# Side-chain replacements in a nanobody against YajD

The target was the putative HNH nuclease YajD from Bacillota, possibly a single domain of it: MNFYKSTAWKNKQKKILRRDEYLCQECKRYGKSTKADTVHHIIPISEDKTKRLDSHNLISLCGDCHNKMHNRVTNELSDKGLDLRSRKYPPSS

The starting binder was a nanobody of 115 residues: QLQLVESGGGLVQAGGSMRLSCAASRNDDIYYMGWHRQAPGKQRELVAKIIGRYIIYADSVKGRFTISRDNTKNTVYLQMNSLKVEDTAVYYCAAGSYWSNKAYWGQGTQVTVSS

In silico complex, binder last:
């Protein structure tokens, strides 16, 4: 029932944080070293459950960057959330 | 220092077509570009925007307007077909800076649709 309490998720989260050197990857693009607080689903689980444990679909973020990825009212991806998704899933050439 | 230079606009008969263009002077921090419009006595509203590969349209223009972007020229276009009198407005180019969170606006171009 609660995916975020599952052993599979907790193990994946540890792997992603280690992959990302425990740093917020969006802050890193801006040239800042900021501690990651969470692991974000680039394509939301509600949209594609098959990517919920896909390492390519996961990225470490600090709280501030994570809070900007979704519209607080609708819980849909924000403009910044869509920008990140576009960078990670570019069109095929 | 970002400059948005709009072109197009003018008078057109209902049912007609018009294409707007907007060129940005740079794009190193711009993550979306798009169009808004403001009719007399109304609030400015989104018409269309491009965020990477994603396109968002207002419901009132879906199927009639097409937004596109030429990344090599930092230019966004709005092709407006099947124009209605209610599309009459000042159309503003918009762009958003990711890191500064600043929105940039063109000076606007008048589109007038006559019956």
């Amino acid at each position: 029932m609660n995916f975020y309490k599952s052993t599979a998720w907790k193990n994946k989260q540890k792997k992603i944080l280690r992959r990302d050197e425990y740093l917020c990857q969006e802050c890193k693009r801006y040239g800042k070293s900021t501690k990651a607080d969470t692991v974000h689903h680039i394509i939301p689980i509600s949209e594609d459950k098959t990517k919920r444990l896909d390492s390519h679909n996961l990225i470490s973020l600090c709280g501030d960057c994570h809070n900007k990825m979704h519209n607080r009212v609708t819980n849909e991806l924000s403009d910044k959330g869509l920008d990140l998704r576009s960078r990670k899933y570019p069109p095929s050439s | 220092q970002l400059q948005l230079v709009e072109s197009g606009g003018g008078l057109v008969q209902a049912g007609g077509s018009m294409r707007l263009s907007c060129a940005a002077s740079r794009n190193d921090d711009i993550y979306y570009m798009g169009w808004h419009r403001q009719a007399p006595g109304k609030q400015r509203e989104l018409v269309a925007k491009i965020i990477g590969r994603y396109i968002i349209y207002a419901d009132s223009v879906k199927g009639r307007f097409t937004i596109s972007r030429d990344n090599t020229k930092n230019t966004v276009y709005l092709q407006m077909n099947s124009l209605k009198v209610e599309d009459t407005a000042v159309y503003y180019c918009a762009a958003g800076s990711y890191w500064s969170n600043k929105a940039y606006w063109g000076q606007g171009t008048q589109v007038t649709v006559s019956s």

The site comprised a helical stretch of the target from Asp79 to Arg87, the following loop through Pro91, and a neighbouring surface around Glu26 and Tyr30. The nanobody approached it with its three binding loops, CDR1, CDR2 and CDR3. Numbering is sequential along each chain and follows no antibody scheme.

All structures and outcomes described here were computed, and none was measured in an experiment. Each step made one replacement in the working design, the best binder up to that point.

## Step 1. Serine 100 to glutamate

Ser100, in the binder's CDR3, had no steady contact with the target. With glutamate there, the variant ranked better and became the working design. Glu100 found no lasting partner either, so the contacts did not explain the gain.

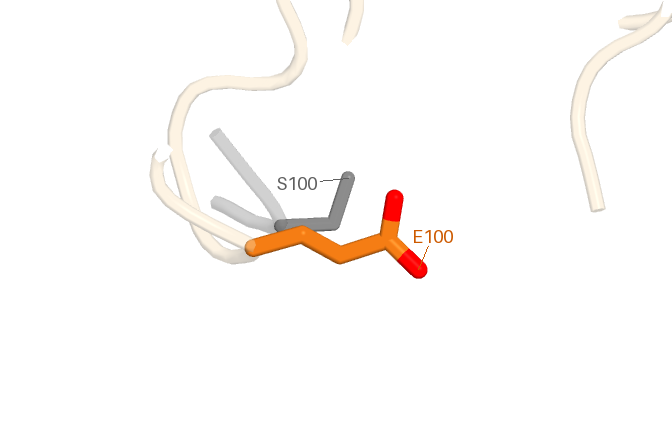
Serine 100 (gray) to glutamate (orange), with no target residue (blue in other close-ups) near enough to be drawn. Dashes in these pictures mark polar contacts in a single prediction; the text goes by what most predictions agree on, which may be fewer bonds.

## Step 2. Serine 97 to leucine

Ser97, another CDR3 residue without a steady target partner, was changed to leucine. The predicted effect was positive, and Leu97 was kept. It made no stable contact itself, but binder Tyr54 traded its hydrogen bond to the target's Arg85 side chain for bonds to the backbone of Arg85 and Tyr89, and reached Pro91. The benefit may therefore have been indirect.

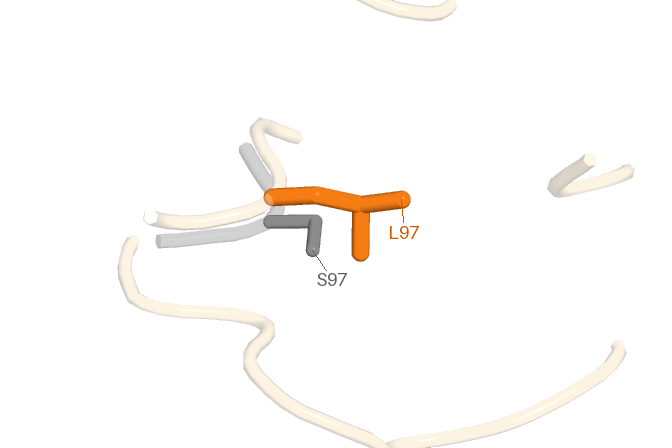
Serine 97 to leucine, with no target residue near enough to be drawn.

## Step 3. Tyrosine 31 to arginine

Tyr31, in CDR1, lay against target Asp79, Lys80 and Asp83. Arginine in its place scored far below the working design, and the binder could not be placed reliably. Although the aspartates might have attracted a positive charge, the long, flexible side chain probably fitted this helix surface poorly.

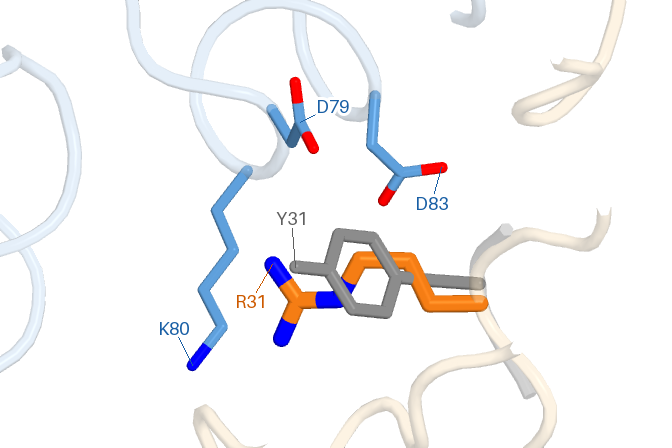
Tyrosine 31 to arginine, laid onto the earlier design's pose beside target Asp79, Lys80 and Asp83.

## Step 4. Tyrosine 31 to histidine

Histidine put a smaller ring where binder Tyr31 met target Asp79, Lys80 and Asp83. It ranked far worse and left the binding geometry uncertain. An aromatic ring alone was apparently not enough, and tyrosine stayed.

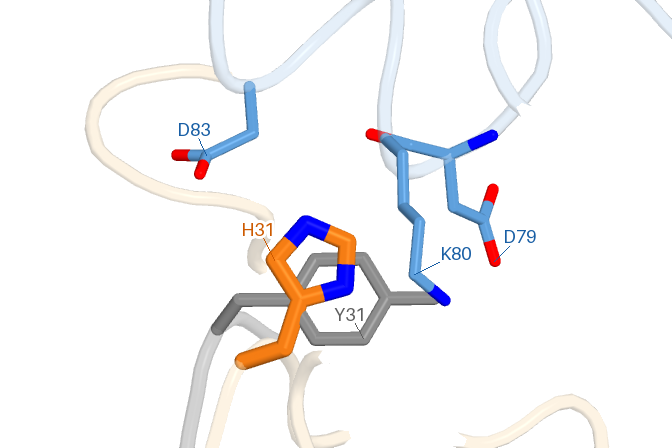
Tyrosine 31 to histidine, with target Asp79, Lys80 and Asp83.

## Step 5. Tryptophan 99 to tyrosine

In the working design, Trp99 of CDR3 rested against target Cys27, Tyr30, Lys32 and Cys65. Replacing it with tyrosine was predicted to be very harmful. No dependable complex emerged, perhaps because a single rigid ring with a polar tip could not fill the space as the broad indole had.

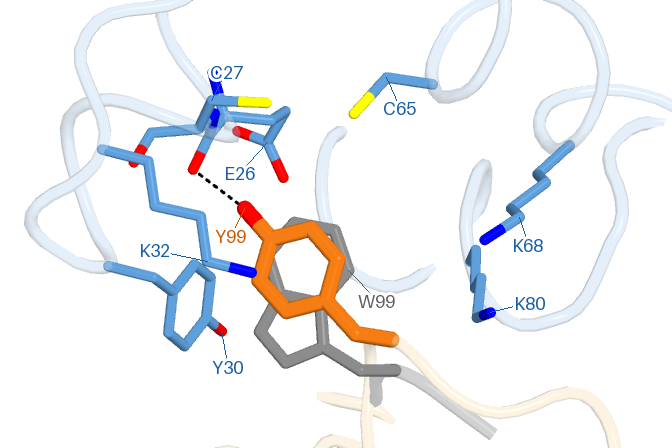
Tryptophan 99 to tyrosine, with target residues including Cys27, Tyr30, Lys32 and Cys65.

## Step 6. Tryptophan 99 to methionine

Methionine offered a flexible, nonpolar chain to the same patch beneath binder Trp99. The variant scored below the working design. Met99 touched only target Tyr30, which binder Asp29 now also contacted. Methionine seemed to adapt to part of the surface while leaving the rest uncovered, and Trp99 was retained.

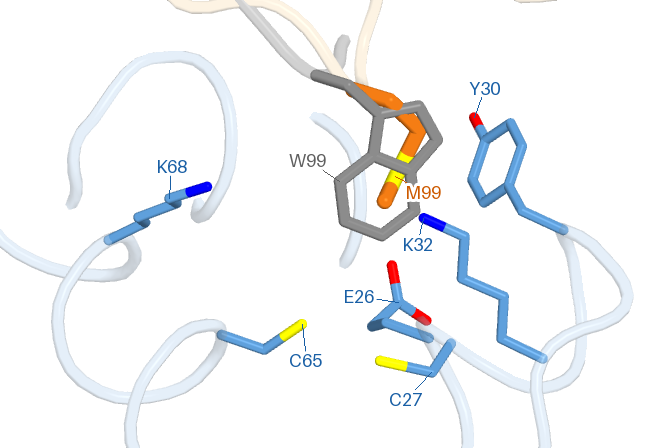
Tryptophan 99 to methionine, with target residues including Cys27, Tyr30, Lys32 and Cys65.

## Step 7. Tyrosine 31 to alanine

Alanine removed the ring with which binder Tyr31 covered target Asp79, Lys80 and Asp83. The predicted effect was strongly negative, with no trustworthy arrangement of the two proteins. A lone methyl group probably offered the helix too little surface.

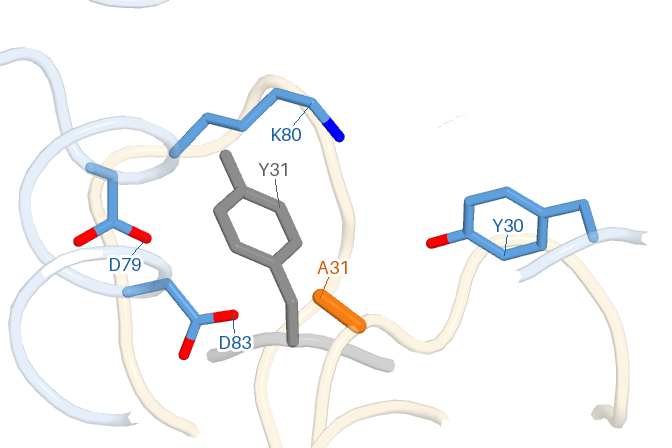
Tyrosine 31 to alanine, with target Tyr30, Asp79, Lys80 and Asp83.

## Step 8. Arginine 53 to serine

Arg53, in CDR2, leaned on target Ser86 and Pro91 and formed a backbone hydrogen bond to Ser86. The serine variant ranked worse and was dropped. Ser53 kept the backbone bond and the Pro91 contact and added a hydrogen bond to Ser86. However, binder Tyr54 lost its bonds to the target backbone and its contact with Pro91, returning to the Arg85 side chain. That loss may have outweighed the new bond.

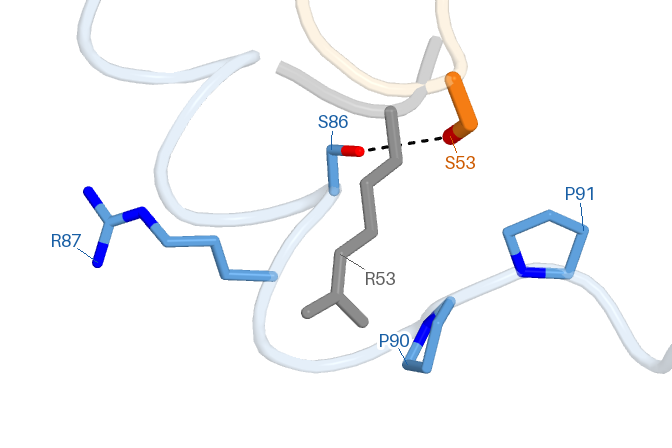
Arginine 53 to serine, with target Ser86, Arg87, Pro90 and Pro91.

## Step 9. Tyrosine 31 to asparagine

A short amide replaced the ring of binder Tyr31 beside target Asp79, Lys80 and Asp83. This was predicted to be harmless but brought no gain, so tyrosine remained. Asn31 touched target Asp79 and Lys80 and hydrogen-bonded to the Asp79 backbone. Binder Tyr32 also reached Asp79, while Trp99 lost target Lys32. The new interactions plausibly made up for the missing ring.

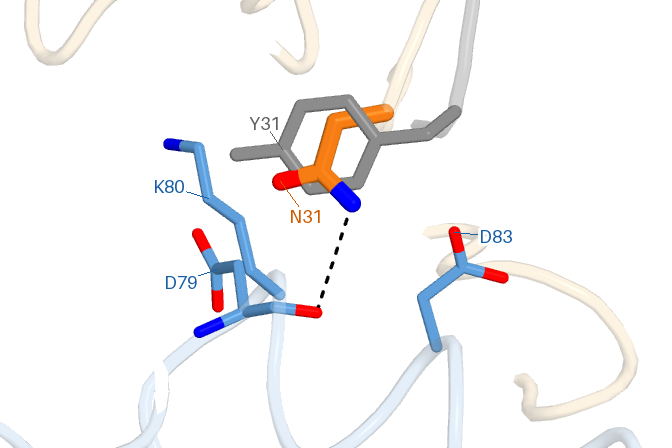
Tyrosine 31 to asparagine, with target Asp79, Lys80 and Asp83.

## Step 10. Tyrosine 31 to tryptophan

Tryptophan enlarged the aromatic surface that binder Tyr31 presented to target Asp79, Lys80 and Asp83. It scored far below the working design and gave no convincing binding orientation. The indole may have been too bulky to sit between loop and helix.

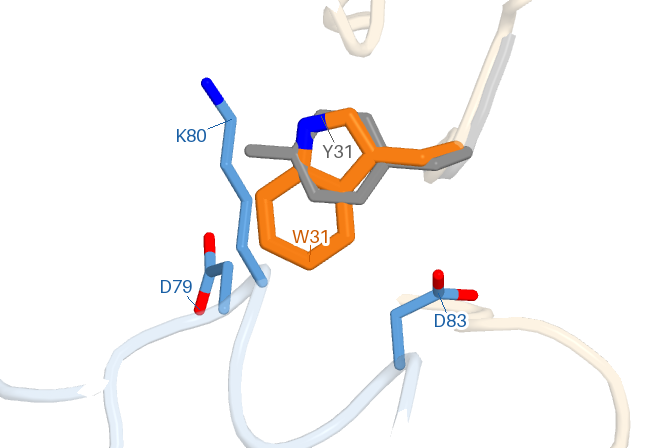
Tyrosine 31 to tryptophan, laid onto the earlier design's pose beside target Asp79, Lys80 and Asp83.

## Step 11. Arginine 53 to threonine

Threonine brought a short, branched side chain to the place where binder Arg53 met target Ser86 and Pro91. Its predicted effect was negative. Thr53 retained only the Pro91 contact, and binder Tyr54 shifted just as it had with serine. Both results suggested that arginine helped to hold its neighbour against the target backbone.

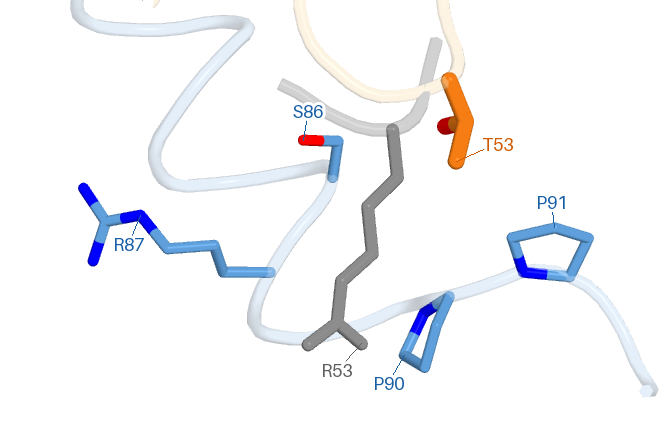
Arginine 53 to threonine, with target Ser86, Arg87, Pro90 and Pro91.

## Step 12. Tyrosine 31 to valine

Binder Tyr31, still against target Asp79, Lys80 and Asp83, was changed to the small, branched valine. The variant ranked far better and became the working design.

Val31 kept those contacts, and binder Tyr32 joined it at target Asp79. In CDR3, Tyr98 gave up its hydrogen bond to target Glu26 and settled against Cys65 and Lys68, while Trp99 lost target Cys27. Valine may have been compact enough to let the loops seat more closely, while supplying the surface that alanine lacked.

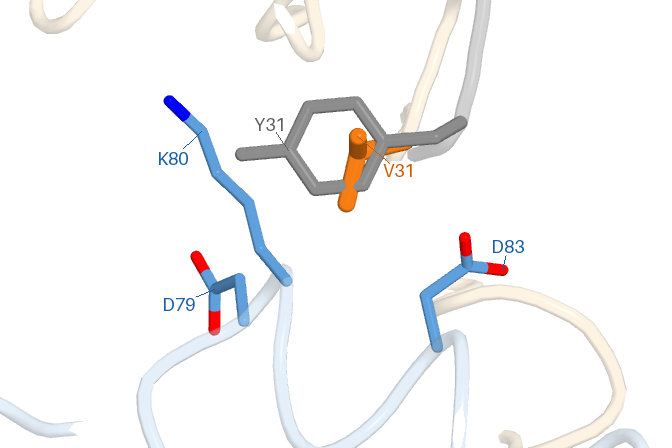
Tyrosine 31 to valine, with target Asp79, Lys80 and Asp83.

## Step 13. Valine 31 to proline

Proline, of similar size, replaced binder Val31 at its contact with target Asp79, Lys80 and Asp83. This was predicted to be very harmful, and the complex could not be modelled with confidence. Proline restricts the backbone and lacks an amide hydrogen, so it may have distorted CDR1.

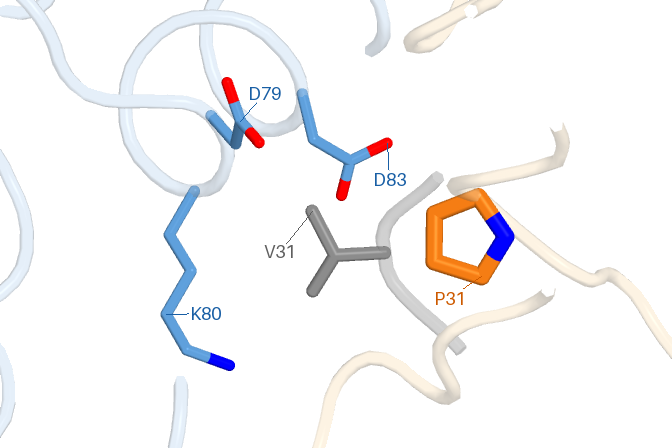
Valine 31 to proline, with target Asp79, Lys80 and Asp83.

## Step 14. Isoleucine 51 to valine

Ile51, in CDR2, sat against target Asp79, Leu82 and Asp83. Shortening it to valine left the ranking about the same, and isoleucine stayed. Val51 reached the same residues, which suggested that the extra carbon contributed little.

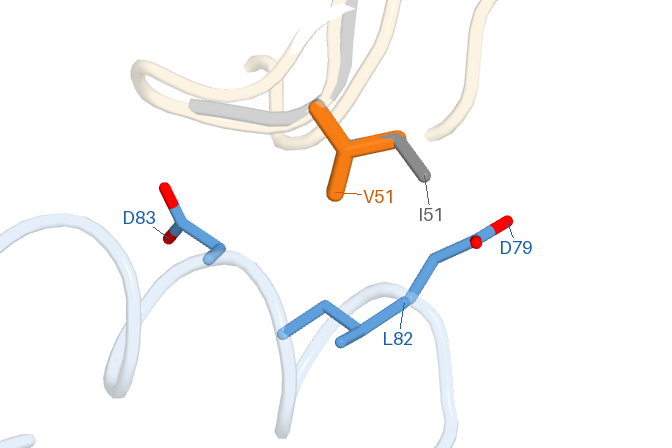
Isoleucine 51 to valine, with target Asp79, Leu82 and Asp83.

## Step 15. Glutamate 100 to serine

Binder Glu100, which by now formed a backbone hydrogen bond to target Lys80, was changed back to serine. The variant scored level with the working design, which kept glutamate. Ser100 made the same bond, and glutamate's earlier advantage was no longer evident in this background.

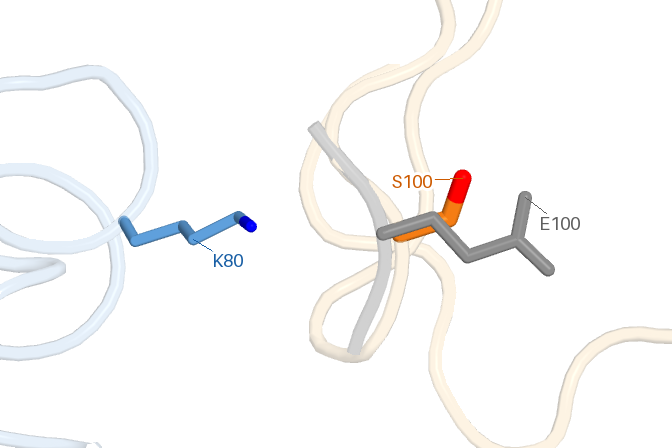
Glutamate 100 to serine, with target Lys80.

## Step 16. Tyrosine 98 to phenylalanine

Binder Tyr98 nestled among target Glu26, Tyr30, Cys65, Lys68, Met69 and Lys80, with a backbone hydrogen bond to Lys80. Removing its hydroxyl was predicted to be harmless, though not helpful, and tyrosine was retained. Phe98 preserved every contact, so the ring appeared to do the side chain's work.

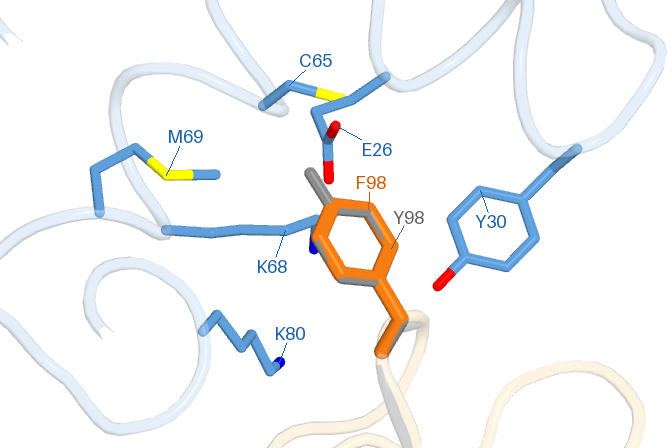
Tyrosine 98 to phenylalanine, with target Glu26, Tyr30, Cys65, Lys68, Met69 and Lys80.

## Step 17. Asparagine 101 to aspartate

Asn101, in CDR3, only grazed target Lys80. Aspartate there ranked about the same and was not adopted. Asp101 did form a salt bridge with Lys80, but the cost of drawing both charges away from water may have cancelled the attraction.

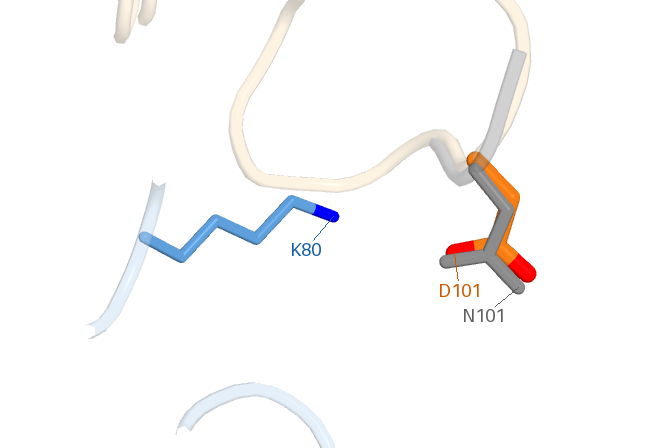
Asparagine 101 to aspartate, with target Lys80.

## Step 18. Glutamate 100 to tyrosine

Tyrosine replaced binder Glu100, whose link to target Lys80 ran through its backbone. The predicted effect was neutral, and glutamate stayed. Tyr100 kept the bond, and binder Trp99 regained target Cys27. A contact made by the backbone would explain this tolerance of very different side chains.

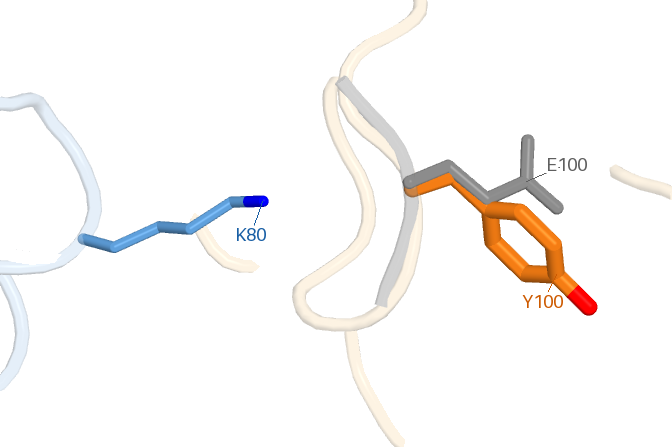
Glutamate 100 to tyrosine, with target Lys80.

## Step 19. Tryptophan 99 to glutamate

Glutamate put a negative charge where binder Trp99 covered target Tyr30, Lys32, Cys65 and Lys68. The variant scored below the working design. Glu99 formed salt bridges with both lysines but lost Tyr30 and Cys65. Charge pairing apparently could not replace the indole's broad contact.

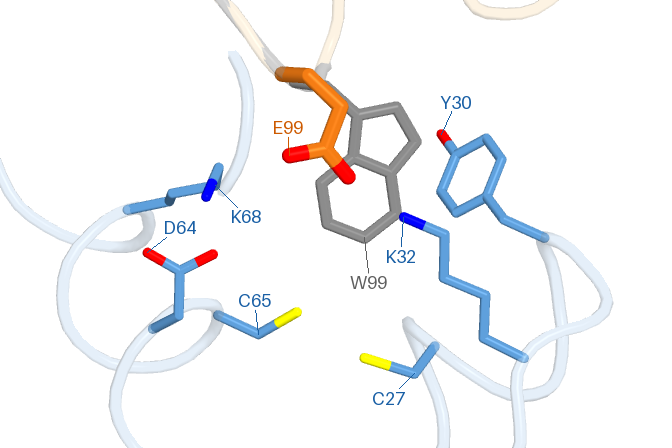
Tryptophan 99 to glutamate, with target residues including Tyr30, Lys32, Cys65 and Lys68.

## The final design

The best design was the one from step 12: QLQLVESGGGLVQAGGSMRLSCAASRNDDIVYMGWHRQAPGKQRELVAKIIGRYIIYADSVKGRFTISRDNTKNTVYLQMNSLKVEDTAVYYCAAGLYWENKAYWGQGTQVTVSS

It carried tyrosine 31 to valine, serine 97 to leucine and serine 100 to glutamate. It ranked far better than the start, and its interface was predicted with confidence.

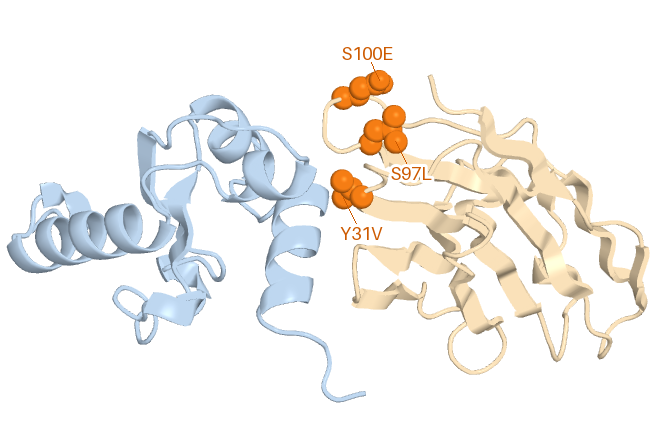
The final complex, with the target in pale blue, the binder in pale orange and the side chains that differ from the start as orange spheres.

## What the target wants from a binder

Against target Asp79, Lys80 and Asp83, the predictions favored a compact, branched valine at binder position 31. Tyrosine and asparagine were workable, whereas arginine, histidine, tryptophan, alanine and proline were residues to avoid. Nearby, binder position 51 accepted isoleucine or valine, and Lys49, never varied, formed a salt bridge with target Asp79. Toward the end of that helix, binder Arg53 was preferred to short hydroxyl side chains, with Tyr54 bonded to the backbone of target Arg85 and Tyr89.

Around target Tyr30, Cys65 and Lys68, the predictions favored broad aromatic surfaces in CDR3: tyrosine or phenylalanine at 98, and tryptophan at 99 over tyrosine, methionine or glutamate. Leucine was preferred to serine at 97 despite having no steady contact, while positions 100 and 101 tolerated the replacements tried in the final background. Overall, the predictions favored a close fit of shape, and an added salt bridge or hydrogen bond was not enough by itself to improve a design.